# Side-chain substitutions in a minibinder against ribosomal protein L11 methyltransferase

A site that combines strand backbone with largely nonpolar side chains poses a twofold chemical problem: a binder must satisfy its amides with hydrogen bonds while fitting closely around its carbon-rich surfaces. The target here is the 50S ribosomal protein L11 methyltransferase of unclassified Anaerolineae, possibly a single domain of it. All structures and outcomes are computed rather than measured, with effects on binding inferred from how the modelled interfaces score.

Target sequence: MKLGANFALGVDTDEAAVKVSRENADVNGIAAGQFTLGIGSVPEILEGRFGVRSAPLVLANILAPVIIRLFDDGLADLVAPGGVLILSGILQEQVESVVSAAQAHGMELIEKKQMGDWVALLVQDSRVEDQDQSRITNHDSRISIL

Starting binder: QNLRGAVIVISMNNSDLPPKSRRYTYLLAIAYLRRVLPRFPPEGKRRIRLIIALLEAAVEALLAEEEEERRRQ

Predicted structure:
Amino acid sequence: MKLGANFALGVDTDEAAVKVSRENADVNGIAAGQFTLGIGSVPEILEGRFGVRSAPLVLANILAPVIIRLFDDGLADLVAPGGVLILSGILQEQVESVVSAAQAHGMELIEKKQMGDWVALLVQDSRVEDQDQSRITNHDSRISIL
Amino acid sequence: QNLRGAVIVISMNNSDLPPKSRRYTYLLAIAYLRRVLPRFPPEGKRRIRLIIALLEAAVEALLAEEEEERRRQ
Repeated sequence: MKLGANFALGVDTDEAAVKVSRENADVNGIAAGQFTLGIGSVPEILEGRFGVRSAPLVLANILAPVIIRLFDDGLADLVAPGGVLILSGILQEQVESVVSAAQAHGMELIEKKQMGDWVALLVQDSRVEDQDQSRITNHDSRISIL
Repeated sequence: QNLRGAVIVISMNNSDLPPKSRRYTYLLAIAYLRRVLPRFPPEGKRRIRLIIALLEAAVEALLAEEEEERRRQ
């Protein structure tokens, strides 16, 4: 198998941040074919700009107010059925509002970890009756991570 | 074997967050993946291990960045 396919996608709206990430990958010898880097955010991923529209694991290193706005832009839709989203950039007083936003978009809080002044949250797609007809029905599958 | 689209990372190098906060995002992901690993068949376990390896490399890169920042101070 060749490593020319996208294994992971990293995006940032800041072109300089993408450039730094690309330089770090090159210096450390990380194969470019395993990690696609792009300029953008949730809408650009959902429209297929980078060749990937969803994943079983989504990580967001973003301040809480932006996380909340990104849920309205479809952040939960990046998470494959049964998948998980890990959020950082959250202060203790912001946890309730971030969890509420996740719940409003069909995601359930599974784990909270305090890291000094910052909190990280793991939320999981919990929608059992999805409005989409893409559910697998002849054999229930536990493919949320794959 | 298709490894496409296993992980999406948003704001990979966000300077508004300390590198330690960004590193802990990856550590939480690794811990979660290790916890669920036994529930998967062999092919799924292999894919999860590859994701963990990718995340561990990202953690090492952040540790190096944090050390470089300390040396500049």

The 73-residue binder inserts a strand between target segments L9–V11 and L57–N61 and lays two helices alongside. Each variant is compared with the parent sequence, the best design up to that point.

## 1. Position 61

The first substitution is A to K at position 61, in the binder's second helix, where alanine only grazes target N28. The variant is level with the parent sequence by the score and is not retained. Lysine reaches target N24, apparently to little effect.

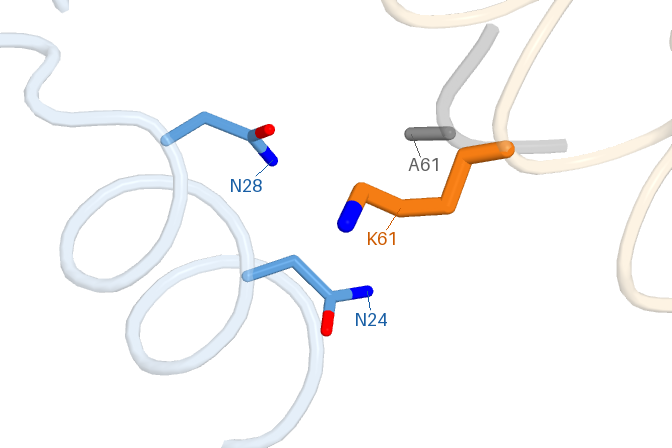
A to K at position 61 near target N24 and N28, with the old side chain gray, the new one orange and target residues blue. Throughout, dashed lines are the polar contacts of just the one model drawn; the text goes by what most predictions agree on, which may be fewer bonds.

## 2. Position 13

N to L at position 13 replaces a loop asparagine resting against target A17. By the score this variant is inferior. Leucine keeps A17 and adds packing and a backbone hydrogen bond with target D12, but binder L17 loses target W118 and binder F40 loses target I145. These losses may outweigh the local gain.

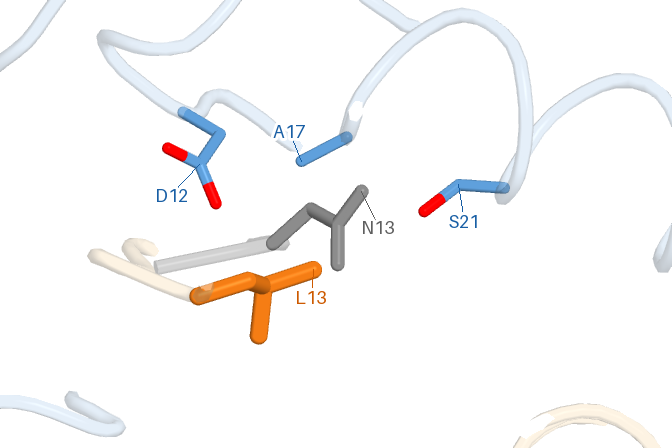
N to L at position 13 in superposed poses, with target D12, A17 and S21.

## 3. Positions 5 and 21

G to D at position 5 accompanies S to A at position 21. The glycine forms a backbone hydrogen bond with target N6, while the serine skirts target S88, G89 and W118. The score is essentially unchanged, and the parent sequence stands. Aspartate loses the bond and alanine meets W118, in a shifted pose that trades some backbone pairings for others.

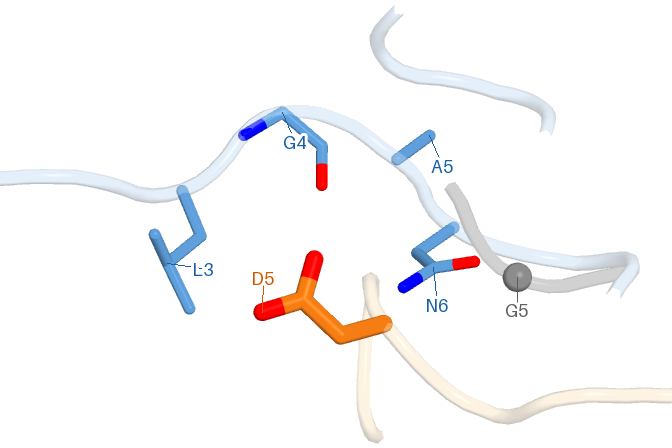
G to D at position 5 in superposed poses, with target L3, G4, A5 and N6.

## 4. Positions 8 and 17

This variant combines I to L at position 8 with L to I at position 17. The strand isoleucine contacts target I45, V52, S54, A55 and V58, and the loop leucine touches target N61, I62, L63, G89 and W118. The pair makes no appreciable difference to the score. Position 8 exchanges I45 and V52 for L9 and L78 while keeping its backbone bonds, and position 17 releases W118. Together, the isomers seem to offer comparable packing.

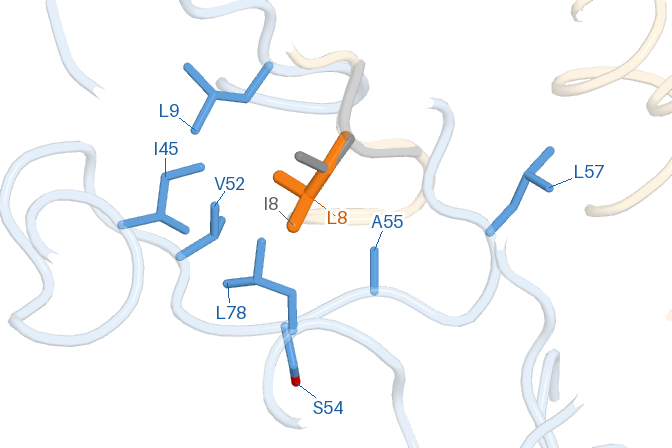
I to L at position 8 among target L9, I45, V52, S54, A55, L57 and L78.

## 5. Position 33

In the first helix, L to K at position 33 alters a residue lying against target L57. The variant ties with the parent sequence. Lysine preserves the contact, probably because its methylene chain can stand in for leucine.

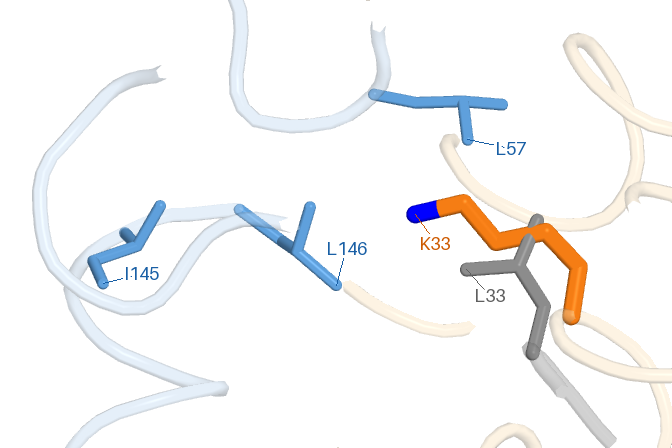
L to K at position 33, with target L57, I145 and L146.

## 6. Position 14

N to D at position 14 places a charge in the loop, where asparagine lightly brushes target D12, N61 and I62. The score is much the same. Aspartate meets target L63 and binder S11 hydrogen-bonds to target N61, but binder L17 loses target G89 and W118, so the changes may cancel.

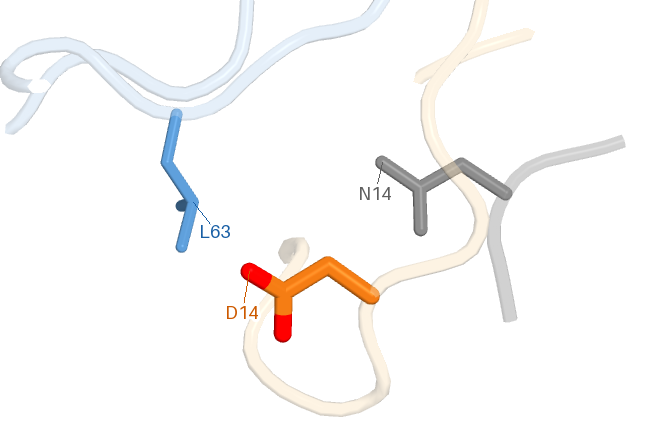
N to D at position 14 in superposed poses, beside target L63.

## 7. Position 54

L to V at position 54 shortens a second-helix side chain that contacts target F7. The result is neither superior nor inferior by the score. Valine barely reaches target F7, I30 and F35, suggesting that this leucine contact contributes little here.

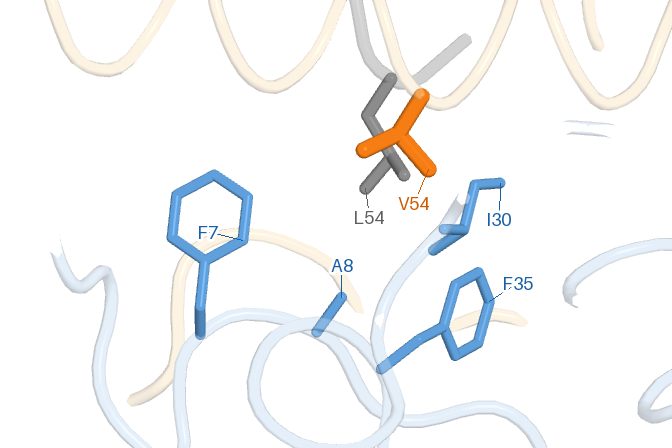
L to V at position 54 near target F7, A8, I30 and F35.

## 8. Position 14

N to I at position 14 revisits the asparagine loosely adjoining target D12, N61 and I62. This variant is superior by the score and becomes the parent sequence. Isoleucine itself only grazes D12, so its own contacts do not explain the gain. Binder I10 and M12 now reach target S41, and M12 also meets target T13, although binder L17 and T25 lose contacts. The branched side chain may act indirectly by shaping the loop.

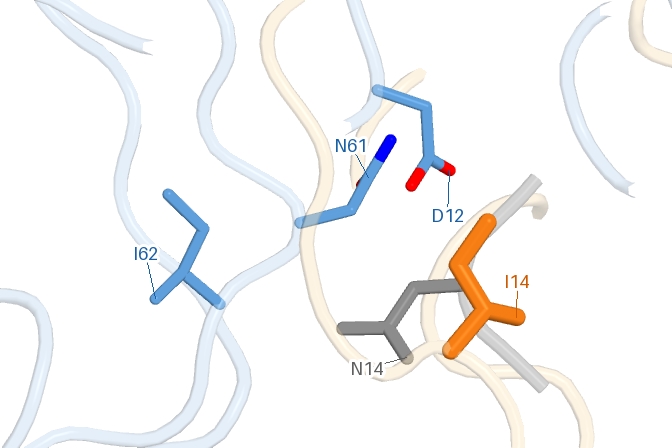
N to I at position 14, with target D12, N61 and I62.

## 9. Positions 18 and 54

P to A at position 18 is paired with L to I at position 54. The loop proline rests on target W118, and the leucine on target F7 and I30. The score marks this variant as markedly inferior. Alanine has no stable target contact, while isoleucine keeps F7 and exchanges I30 for F35. Removing the proline ring is a plausible cause, but the two effects are not separated.

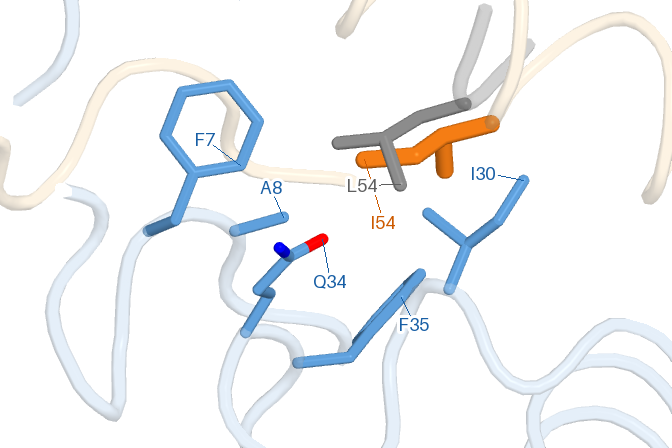
L to I at position 54, with target F7, A8, I30, Q34 and F35.

## 10. Positions 9 and 11

The strand receives V to I at position 9 and S to T at position 11. Valine pairs with the backbone of target L9 and V11 and touches target L59; serine pairs with V11 and hydrogen-bonds to target N61. The variant is on a par with the parent sequence, which is kept. The strand slides, pairing isoleucine with target F7 and L9, and threonine with L9 and V11. The two registers appear similarly acceptable.

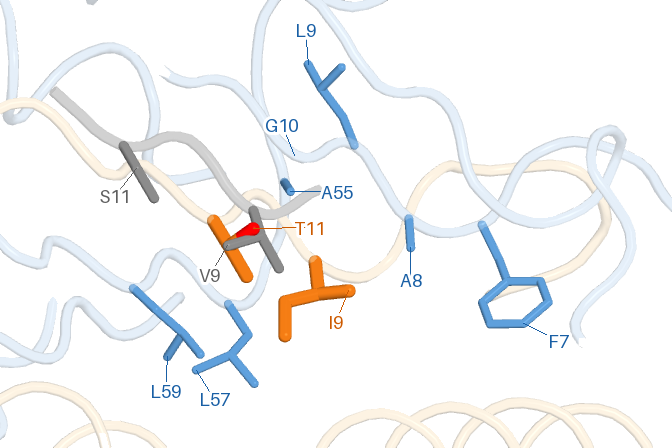
V to I at position 9 and S to T at position 11 in superposed poses, with target F7–G10, A55, L57 and L59.

## 11. Position 18

P to N at position 18 alters only the proline that lies on target W118. The variant proves inferior by the score. Asparagine still touches W118, so the list of contacts offers no explanation. Proline may restrain the loop or fit the indole more closely, and either would also be consistent with the alanine-containing variant.

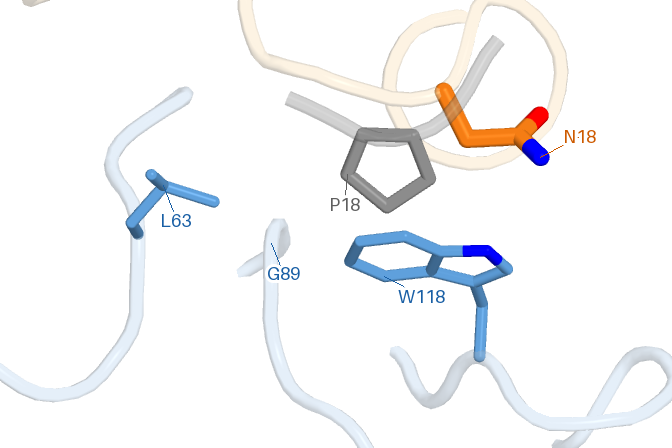
P to N at position 18 near target L63, G89 and W118.

## 12. Position 29

A to D at position 29 introduces a carboxylate where a first-helix alanine contacts target L59. By the score the variant is superior, and it is adopted as the parent sequence. Aspartate retains L59 and hydrogen-bonds to target N61 and S88, whose amide and hydroxyl probably compensate for burying its charge. The pose also shifts, restoring contact between binder L17 and target W118, so the benefit may extend beyond these bonds.

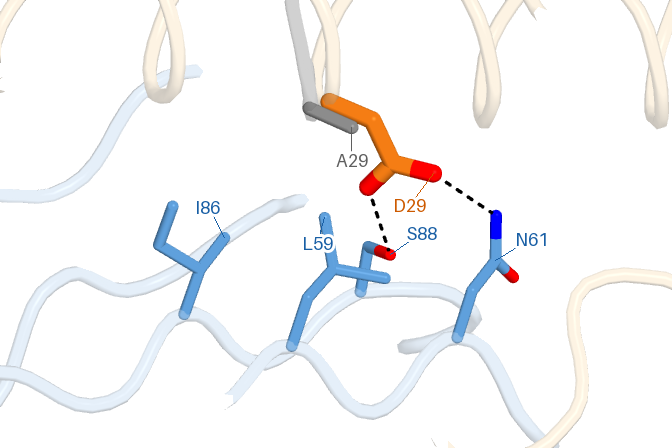
A to D at position 29 in superposed poses, with target L59, N61, I86 and S88.

## 13. Positions 3 and 54

L to I at position 3 comes with L to R at position 54. The first leucine scarcely touches target P56, and the second now lies against target A25, I30 and F35. The score does not distinguish this variant from the parent sequence. Isoleucine remains peripheral, while arginine keeps F35 and hydrogen-bonds to the backbone of target S21, perhaps offsetting the lost packing.

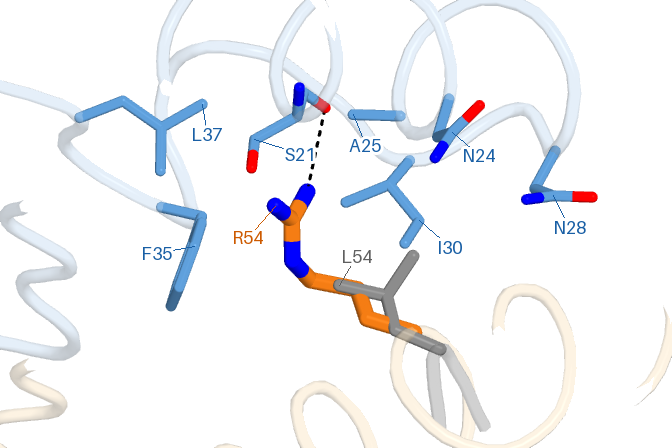
L to R at position 54, with target S21, N24, A25, N28, I30, F35 and L37.

## 14. Position 28

L to Y at position 28 enlarges a first-helix residue nestled among target K113, Q114, M115, W118, V119 and A120. The variant is inferior by a wide margin. Tyrosine retains only K113, M115 and A120, and binder T25 loses its hydrogen bond to target N61. The rigid ring is probably too large to settle where leucine does.

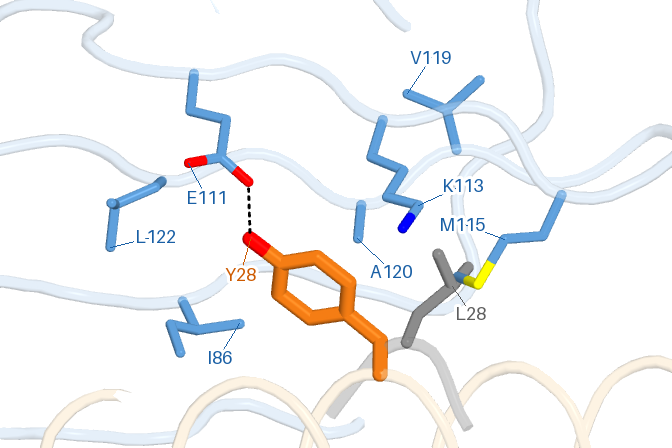
L to Y at position 28, with target I86, E111, K113, M115, V119, A120 and L122.

## 15. Positions 32 and 50

Y to L at position 32 is combined with L to M at position 50. Tyrosine contacts target I86, E111, K113, A120, L121 and L122 and hydrogen-bonds to the backbone of target E111 and K112; the leucine touches target I30 and Q34. The combination is superior by the score, and both substitutions enter the parent sequence. The new leucine gives up E111 and both bonds but keeps the other packing, while methionine additionally reaches target F35. Improved nonpolar fit is plausible, though neither substitution can be credited alone.

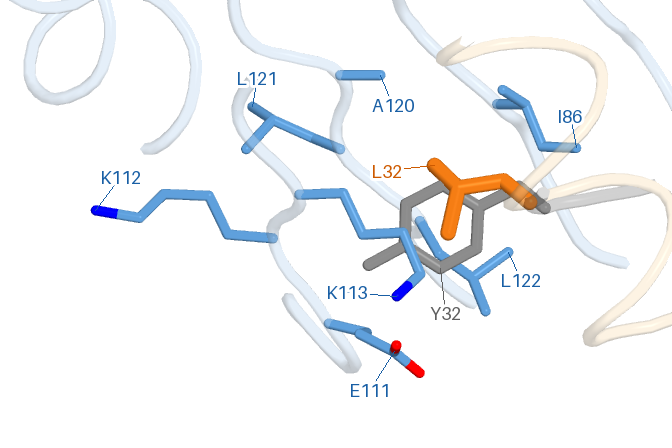
Y to L at position 32, with target I86, E111–K113 and A120–L122.

## 16. Position 48

I to T at position 48 makes a second-helix residue that contacts target L57 smaller and more polar. This variant is far inferior by the score. The prediction yields no reliable binding arrangement, so new contacts cannot be assigned. A hydroxyl may disrupt nonpolar packing against L57 or within the binder itself.

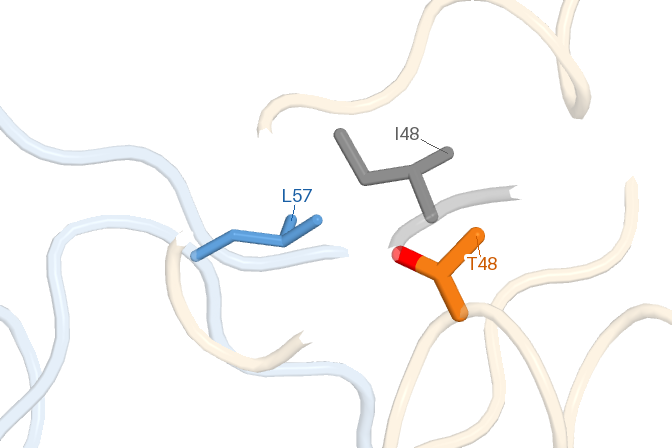
I to T at position 48 beside target L57, with the variant superposed on the earlier design's pose.

## 17. Position 32

L to F at position 32 returns a ring to the site bordered by target I86, K113, A120, L121 and L122. The score stays about where it was, and leucine is retained. Phenylalanine adds contacts with target E111 and K112, suggesting room for an aromatic group but no particular need for one.

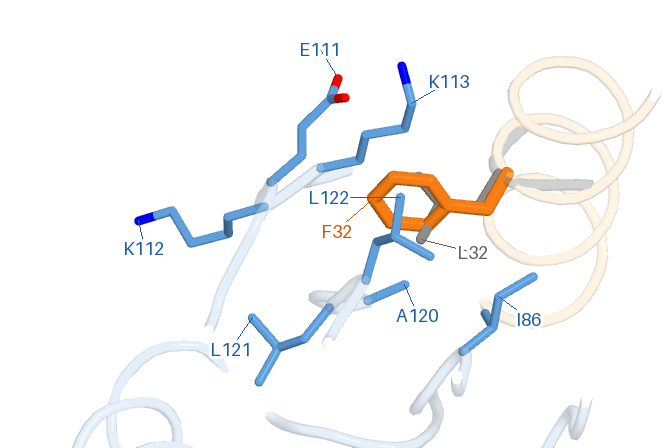
L to F at position 32, with target I86, E111–K113 and A120–L122.

## 18. Positions 6 and 47

A to K at position 6 and R to N at position 47 replace residues touching target A55 and F7, respectively. The variant is equivalent to the parent sequence by the score. Lysine adds target A5 and V52, while asparagine leaves F7 for target A8 and a hydrogen bond to the backbone of target N6. This edge of the interface seems to accept alternative contacts.

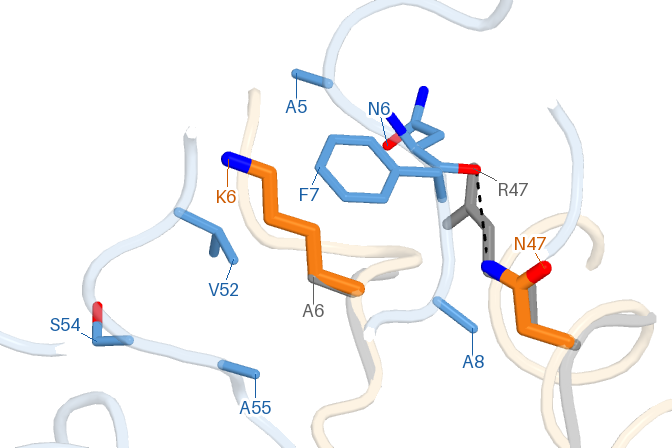
A to K at position 6 and R to N at position 47, with target A5–A8, V52, S54 and A55.

## 19. Position 41

P to S at position 41 changes a loop residue with no persistent target contact. The score shows no meaningful change. Serine likewise stays clear of the target, and a new hydrogen bond between binder R39 and target Q124 brings no evident benefit.

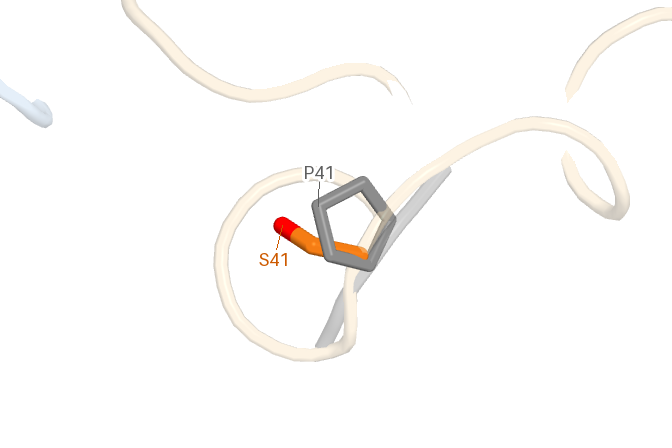
P to S at position 41, with no target residue close enough to be drawn.

## The resulting design and the requirements of the site

The best design is variant 15, which carries N to I at position 14, A to D at position 29, Y to L at position 32 and L to M at position 50. It is far superior to the starting binder by the score, and its interface is predicted with confidence.

Final binder: QNLRGAVIVISMNISDLPPKSRRYTYLLDIALLRRVLPRFPPEGKRRIRMIIALLEAAVEALLAEEEEERRRQ

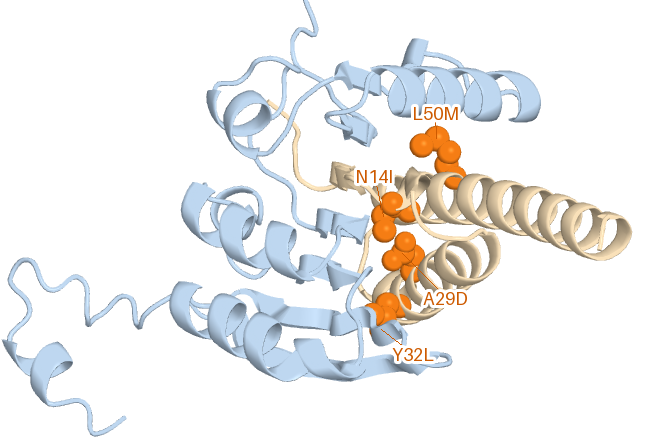
The final complex, with the target pale blue, the binder pale orange and side chains that differ from the start as orange spheres.

The predictions favor a binder strand at positions 7–11 that pairs with target backbone on both sides, with nonpolar side chains at positions 8, 10 and 12. In the following loop they favor isoleucine at position 14 and proline at position 18. The first helix is best served by leucine at position 28 against target K113–M115 and W118–A120, aspartate at position 29 facing target N61 and S88, and leucine or phenylalanine at position 32 over target I86 and L122. In the second helix, isoleucine at position 48 covers target L57, and methionine at position 50, tested only alongside another substitution, reaches target F35.

Positions 33, 41, 54 and 61 appear comparatively tolerant. The predictions disfavor leucine at position 13, replacing the proline at position 18 and, especially, tyrosine at position 28 or threonine at position 48. Overall, they favor nonpolar side chains sized to their pockets, with charge buried where the target supplies hydrogen-bonding partners.